Mutating an antibody Fv against rat mannose-binding protein C

The starting design was an antibody Fv modelled across a helix and neighbouring loops of its target, the C-type lectin domain of rat mannose-binding protein C.

Target: NVGKKYFMSSVRRMPLNRAKALCSELQGTVATPRNAEENRAIQNVAKDVAFLGITDQRTENVFEDLTGNRVRYTNWNEGEPNNVGSGENCVVLLTNGKWNDVPCSDSFLVVCE

Starting design: VH: DVQLQESGPSLVKPSQTLSLTCSVTGDSITSDIWSWIRKFPGNRLEYMGYVFLSGNVYYNPSLKSRISITRDTSKNQYYLDLNSVTTEDTATYYCANTDYEYWGQGTLVTVSA VL: DIVLTQSPATLSVTPGNSVSLSCRASQSVSDFLHWYQQKSHESPRLLIKYATQLESGIPSRFSGSGSGTDFTLSINSVETEDFGMYFCQQVVTQPVTFGGGTKLEIK

Co-folded model of the target and the binder:
Amino acid sequence: NVGKKYFMSSVRRMPLNRAKALCSELQGTVATPRNAEENRAIQNVAKDVAFLGITDQRTENVFEDLTGNRVRYTNWNEGEPNNVGSGENCVVLLTNGKWNDVPCSDSFLVVCE
Amino acid sequence: DVQLQESGPSLVKPSQTLSLTCSVTGDSITSDIWSWIRKFPGNRLEYMGYVFLSGNVYYNPSLKSRISITRDTSKNQYYLDLNSVTTEDTATYYCANTDYEYWGQGTLVTVSA
Amino acid sequence: DIVLTQSPATLSVTPGNSVSLSCRASQSVSDFLHWYQQKSHESPRLLIKYATQLESGIPSRFSGSGSGTDFTLSINSVETEDFGMYFCQQVVTQPVTFGGGTKLEIK
């Protein structure tokens, strides 16, 4: 596939640390959409709410991919990120393709790229 | 706490459709991912597919053209339909959640002329 | 598909002795390997998740070890209720696959 990423979804939900390990074992990383086309591709592969490879764990409210680079493309759901309560440092893709922030310890599906 | 119960016929003729119901109590069917697994004579286990919180499904490619998994959230049930069965489909069929923490008791389905 | 090969196929043991069951994967699954027990006429029961994590309610005589391609389920001082089938499962790649099982039986 020239010029395109391949995306793959898990069938089990897991916390982010397990999600990172799974994708690493597949010689990839947790998927990070860089544009609307990639966001739709991830949405099509994911069967339900899934982690994206985006966190603000290093610096609150500064969302970065898992290599530490600040993300430029976003697709936040209305009113997000809300960072309500403690530790909603992770990002999920909702079934409608919009993003929400969530605790990294909660379990969701994983899309690997 | 959470309980799953398979129901359906114990005998199905070749070329017919095998149809099973899993009734879930103690949790809402929309709060987890639910699966069908079968155990063949000789103790081989095969994952068949899942229905996700969203209602989307994933099927083992080995069954793709023959399998359908659906659910009825008002009855808190999900279903397996396996078309065009042969004697090779004789197995004990289980329903379970994705993490296989909760399993039904299993139902033996024999495919015989 | 990732093939999981369990050995031995049958293991006979006198209660009180300890045993180890092997599961080998055709390619690395990291620690994404689970172990199940299934006694006659019962549903499978999860024992160990992620190679080493003992599931709540499972006796401490059960333990898991390994990473990558080679995994071991150990039972220290086998009890009579432990006889039955044991399966490993990988959850790295789809489809999810199970090993062929090891039957633990009384000697």

All structures and binding outcomes here were predicted by computer, not measured. Numbering runs sequentially along each chain; binder residues carry VH or VL, and unprefixed residues are the target's.

VH D99 and Y100 and VL Q89 and V91 surrounded the target's R12, while VH D32 and I33 met R13. CDR-H2 lay over V11, K47, D48 and L109. The light chain covered the helical face formed by R18, A21, L22, E25 and L26.

Mutant 1. VH L53P with VH Y58D made binding more likely, by the model. In CDR-H2, proline traded a backbone hydrogen bond to D48 for packing against it, and VH S54 gained a hydrogen bond to D48. The aspartate kept tyrosine's contact with V11. Proline may have set the loop favorably, though neither mutation was tested alone. This became the working design.

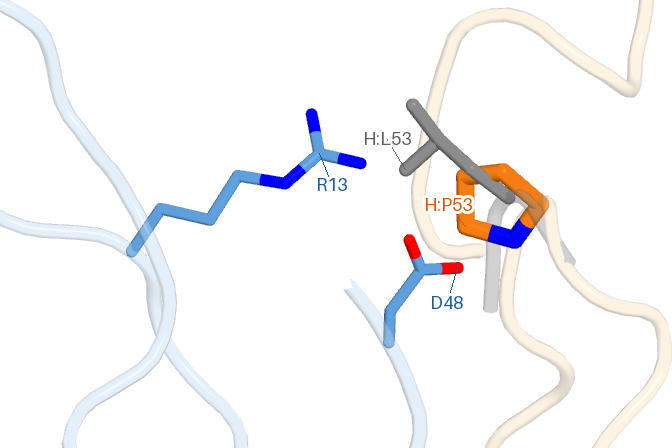
VH L53P near target R13 and D48, with the old side chain gray, the new one orange and target residues blue. The close-ups each come from a single predicted structure, whose polar contacts are dashed; a bond that most other predictions lack is treated as absent in the text.

Mutant 2. With VH I33F and VH D99E, the model found the Fv less likely to bind. Phenylalanine reached L109 as well as R13, and glutamate preserved the salt bridge to R12. However, VH Y50 and F52 came off V11, and VH S54 lost its new bond to D48, suggesting that added bulk had displaced CDR-H2.

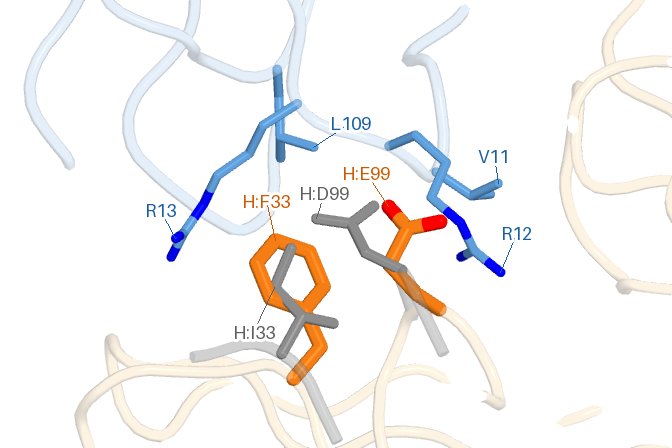
VH I33F and VH D99E with target V11, R12, R13 and L109.

Mutant 3. VH P53A, VH D58N and VL D31G left predicted binding far less likely. The original residues had touched D48, touched V11 and formed a salt bridge with R18, respectively. Glycine could not supply that bridge, but the model placed the mutant too uncertainly to show what had happened.

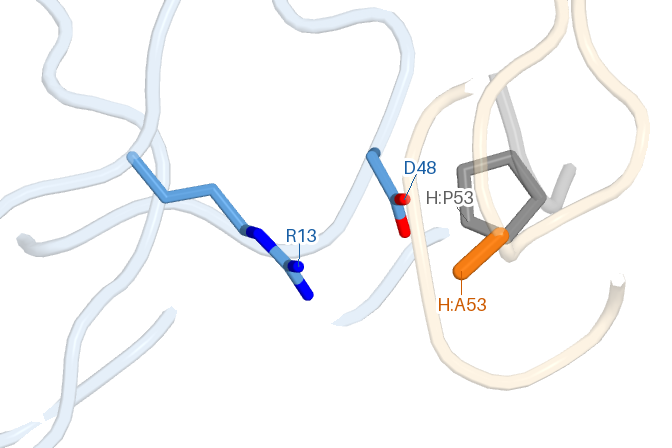
VH P53A with target R13 and D48.

Mutant 4. The combination of VH P53Y, VH D58L and VL Q94L lowered the modelled likelihood of binding. Tyrosine lay against R13 and D48, the VH leucine met K47 instead of V11, and the VL leucine stayed on V11 while bonding backbone to backbone with S9. The Fv shifted, taking VH I33 off R13 and VH Y50 and F52 off V11. Those losses probably outweighed the additions.

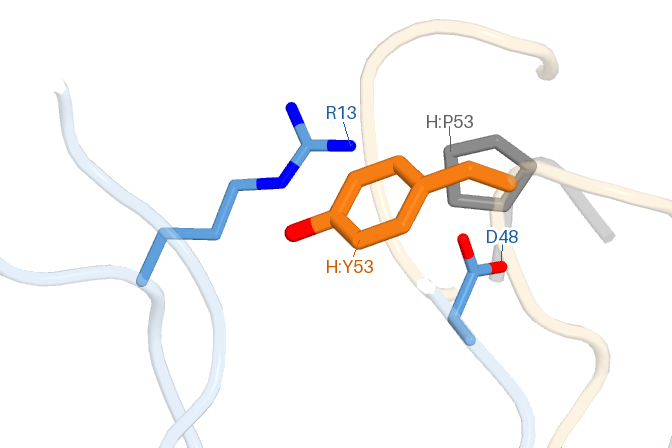
VH P53Y with target R13 and D48.

Mutant 5. VL S30Y, H34Q and Q89E left the prediction essentially unchanged. Tyrosine added A21 to serine's contact with E25, and VL position 34 still only grazed R12. Glutamate turned a hydrogen bond to R12 into a salt bridge. The contacts did not explain why these gains brought nothing, and the mutations were not kept.

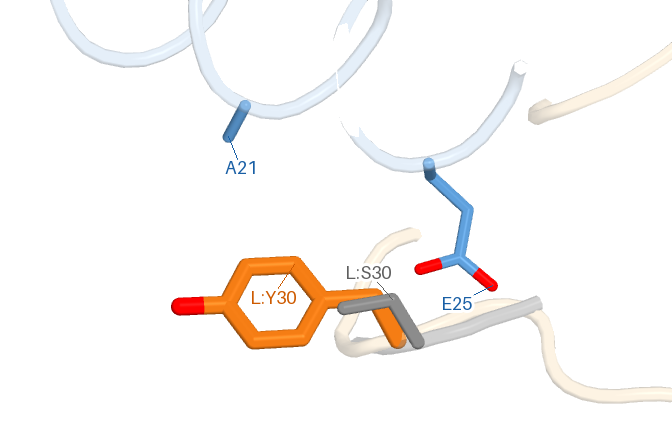
VL S30Y with target A21 and E25.

Mutant 6. VH I33W plus VL S30H was far less likely to bind, by the model. Isoleucine had rested on R13 and serine on E25, but no reliable arrangement emerged for their replacements. Tryptophan may have been too large for the site, though histidine's share was unknown.

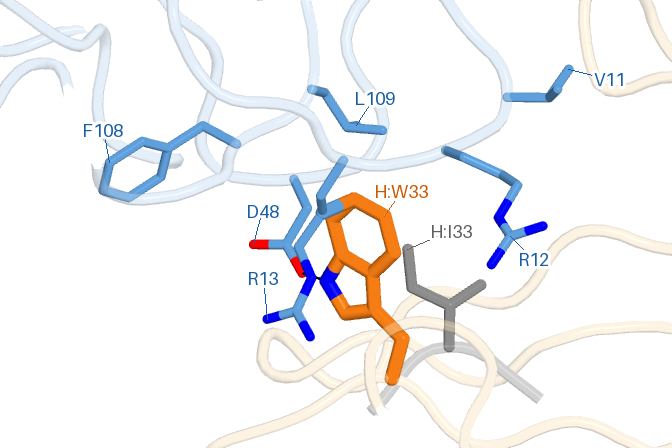
VH I33W among target V11, R12, R13, D48, F108 and L109.

Mutant 7. After VH I33Y and VL Q53Y, the computed chance of binding fell. The VL tyrosine made no stable contact where glutamine had brushed R18. The VH tyrosine behaved like the earlier phenylalanine, reaching R13 and L109 while CDR-H2 lost the same contacts with V11 and D48. The repetition suggested that aromatic rings fitted poorly at VH position 33.

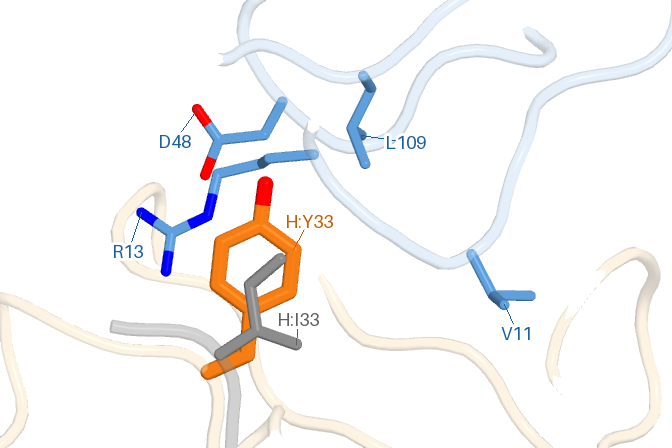
VH I33Y with target V11, R13, D48 and L109.

Mutant 8. VL F32E with VL Y50D was predicted about as likely to bind as the working design. Both acids formed salt bridges with R12, and the aspartate also paired with R18. In exchange, aromatic packing on R18 and A21 disappeared, several VH contacts lapsed, and VL K49 sat near the like-charged R12. Gains and costs apparently cancelled, and the working design stood.

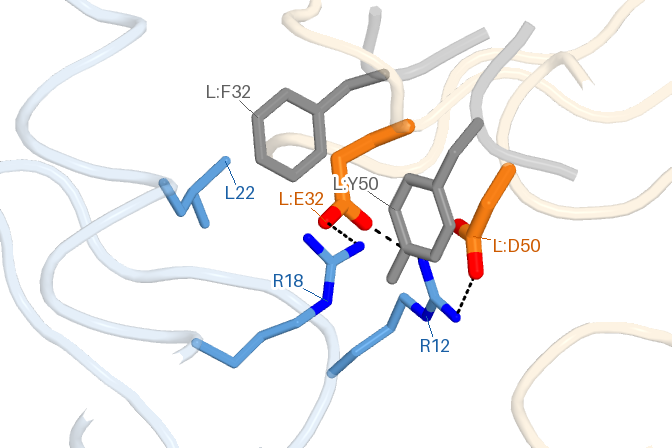
VL F32E and VL Y50D with target R12, R18 and L22, the old binder superimposed on the new pose.

Mutant 9. VL V91E and V96E raised the modelled likelihood of binding. In CDR-L3, VL E91 kept valine's packing on R12 and added a salt bridge, while VL E96 made another from a previously idle position. VH T98 lost a backbone hydrogen bond to R12. Arginine can engage several carboxylates, and these may have helped because they spared the aromatic packing on the helix. Both were carried forward.

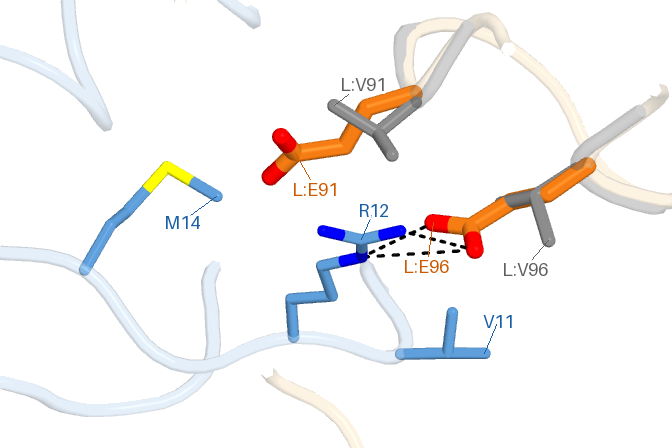
VL V91E and VL V96E with target V11, R12 and M14.

Mutant 10. VH Y50V, VH T98E and VL V92L gave an Fv that the model judged more likely to bind. The CDR-H3 glutamate replaced threonine's bond to the V11 backbone with a salt bridge to R13, packing against it and a hydrogen bond to its backbone. Valine gave up tyrosine's contact with V11, and leucine kept E25 and L26 but not L22. The hold on R13 seemed the likeliest benefit, although it was not isolated. All three entered the working design.

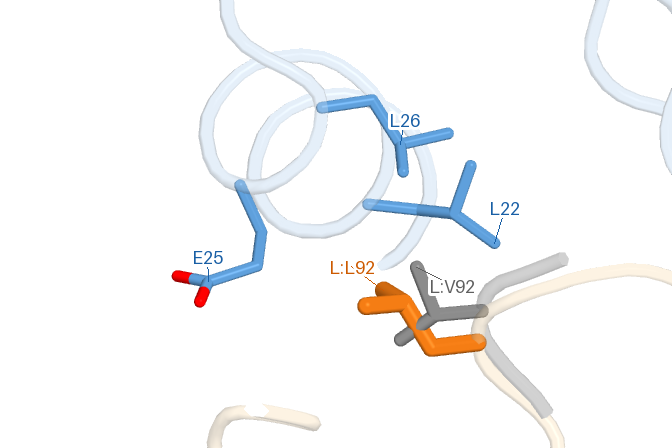
VL V92L with target L22, E25 and L26.

Mutant 11. With VL S30T and L92D, binding became far less likely in the model. Threonine touched E25 as serine had. Aspartate, however, abandoned leucine's packing on E25 and L26 and put a negative charge beside E25, which also lost its hydrogen bond from VL S28. Repulsion was a plausible cause.

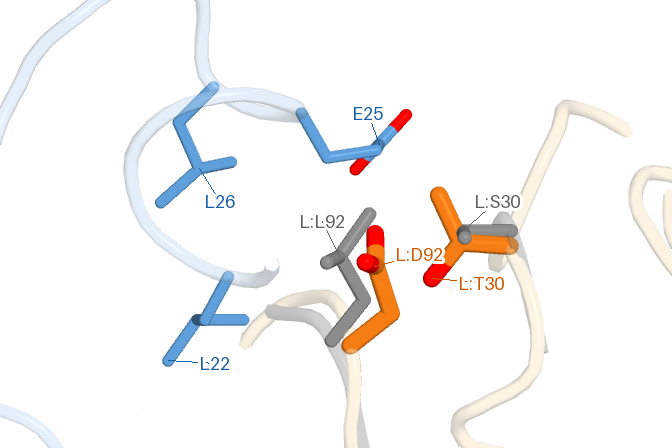
VL L92D and VL S30T with target L22, E25 and L26.

Mutant 12. VH S31F and Y100H made no appreciable difference to predicted binding. VH position 31 bonded to R13 through its backbone with either side chain, and histidine exchanged tyrosine's packing on R12 for a hydrogen bond. Neither mutation was retained.

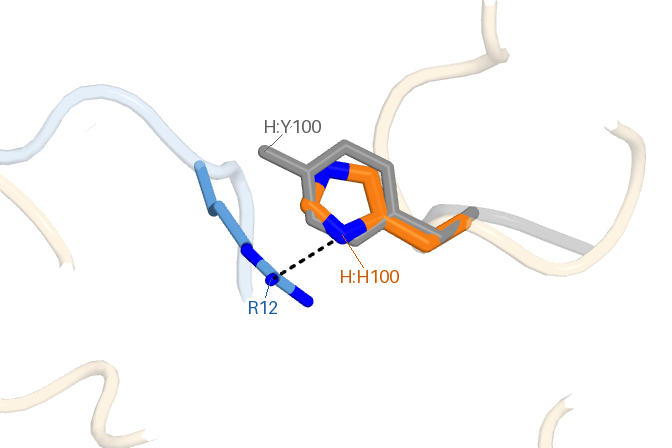
VH Y100H with target R12.

Mutant 13. Pairing VH S54T with VL F32L made the Fv less likely to bind, by the model. Threonine still bonded to the K47 backbone but lost serine's hydrogen bonds to D48. Leucine reached only L22, whereas the flat phenylalanine ring had also covered R18 and A21. Either loss could have mattered.

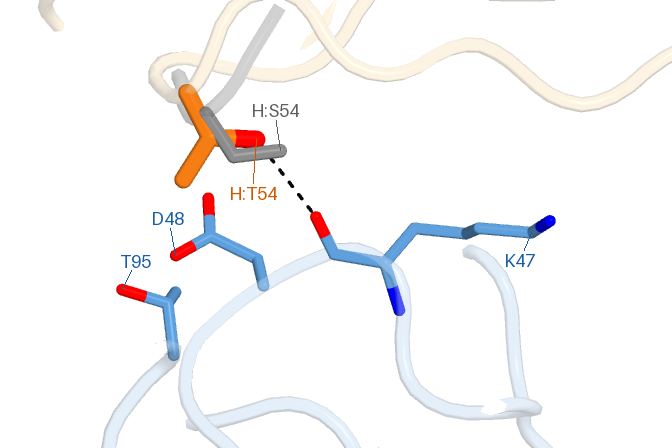
VH S54T with target K47, D48 and T95.

Mutant 14. With VH D32V and F52M, the computed chance of binding stayed about level. Valine lost the salt bridge to R13, and methionine kept phenylalanine's contacts except L109. Elsewhere, R12 exchanged VL Q89 and E91 for hydrogen bonds with VH S35 and Y100, and VH D58 paired with K47. These rearrangements may have compensated, and the working design stayed as it was.

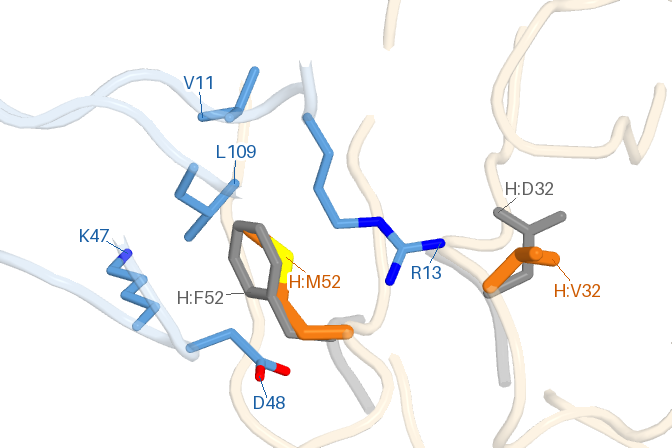
VH F52M and VH D32V with target V11, R13, K47, D48 and L109.

Mutant 15. VH P53Y together with VL E91T sharply reduced the predicted likelihood of binding. Threonine still touched R12 but could not form glutamate's salt bridge. Tyrosine swapped proline's packing on D48 for a backbone hydrogen bond, while VH S54 lost a bond to D48 and VL S28 and Q94 let go of E25 and V11, respectively. Both mutations could have contributed.

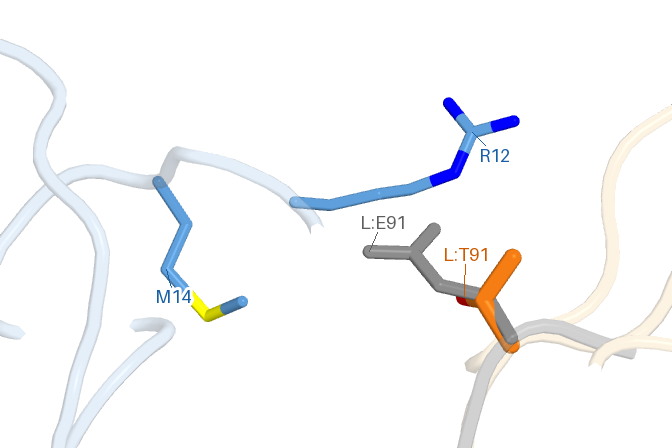
VL E91T with target R12 and M14.

Mutant 16. The Fv carrying VL F32D, Y50M and L92D was far less likely to bind, according to the model. VL D32 traded aromatic packing for salt bridges to R12 and R18, and methionine stayed on R18. VL D92 again faced E25, which lost its contacts with VL S28 and S30. Since an acid at VL position 32 had been tolerated in mutant 8, suspicion fell mainly on VL L92D, shared with mutant 11.

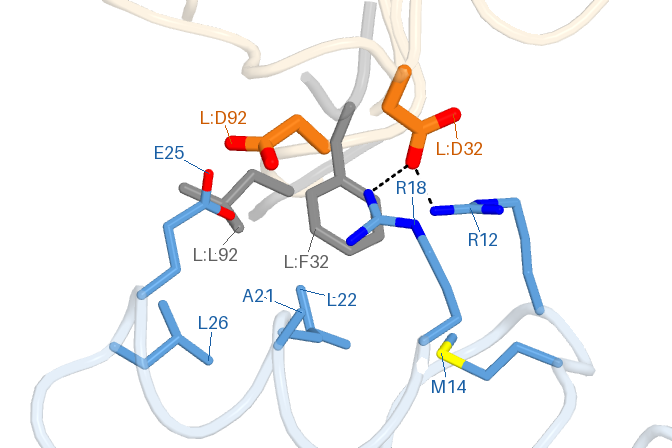
VL F32D and VL L92D with target R12, R18, L22, E25 and L26 among the residues drawn.

The best design was mutant 10, which the model found far more likely to bind than the start, with a confidently predicted interface. It carried VH Y50V, L53P, Y58D and T98E, and VL V91E, V92L and V96E.

Final design: VH: DVQLQESGPSLVKPSQTLSLTCSVTGDSITSDIWSWIRKFPGNRLEYMGVVFPSGNVDYNPSLKSRISITRDTSKNQYYLDLNSVTTEDTATYYCANEDYEYWGQGTLVTVSA VL: DIVLTQSPATLSVTPGNSVSLSCRASQSVSDFLHWYQQKSHESPRLLIKYATQLESGIPSRFSGSGSGTDFTLSINSVETEDFGMYFCQQELTQPETFGGGTKLEIK

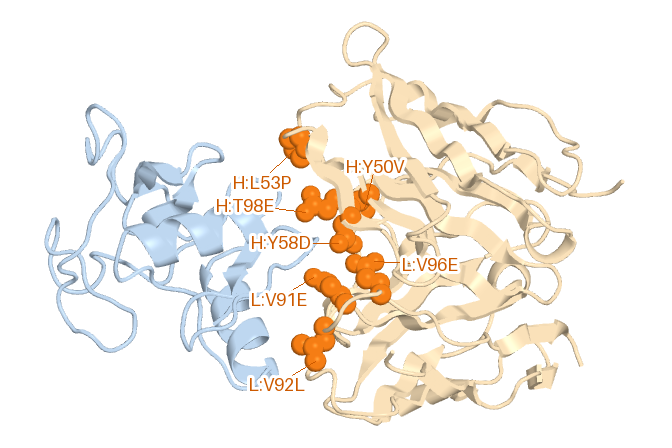
The final complex, with the target pale blue, the binder pale orange and side chains that differ from the start as orange spheres.

For this target, the predictions favored acids around the loop arginines: VL E91 and E96 for R12, and VH E98 for R13, supported by the apparently replaceable VH D32. Over V11, K47 and D48, they favored a large hydrophobic residue at VH 52, followed by proline and a hydrogen-bonding serine. Along the helix, the preferred design had VL D31 paired with R18, aromatic rings at VL 32 and 50, and a nonpolar residue at VL 92 against E25 and L26. Trading those rings for salt bridges gave no net gain. Although mutations were always tested in groups, the predictions argued most consistently against an aromatic at VH 33, replacing proline at VH 53, and an acid at VL 92 beside the target's E25.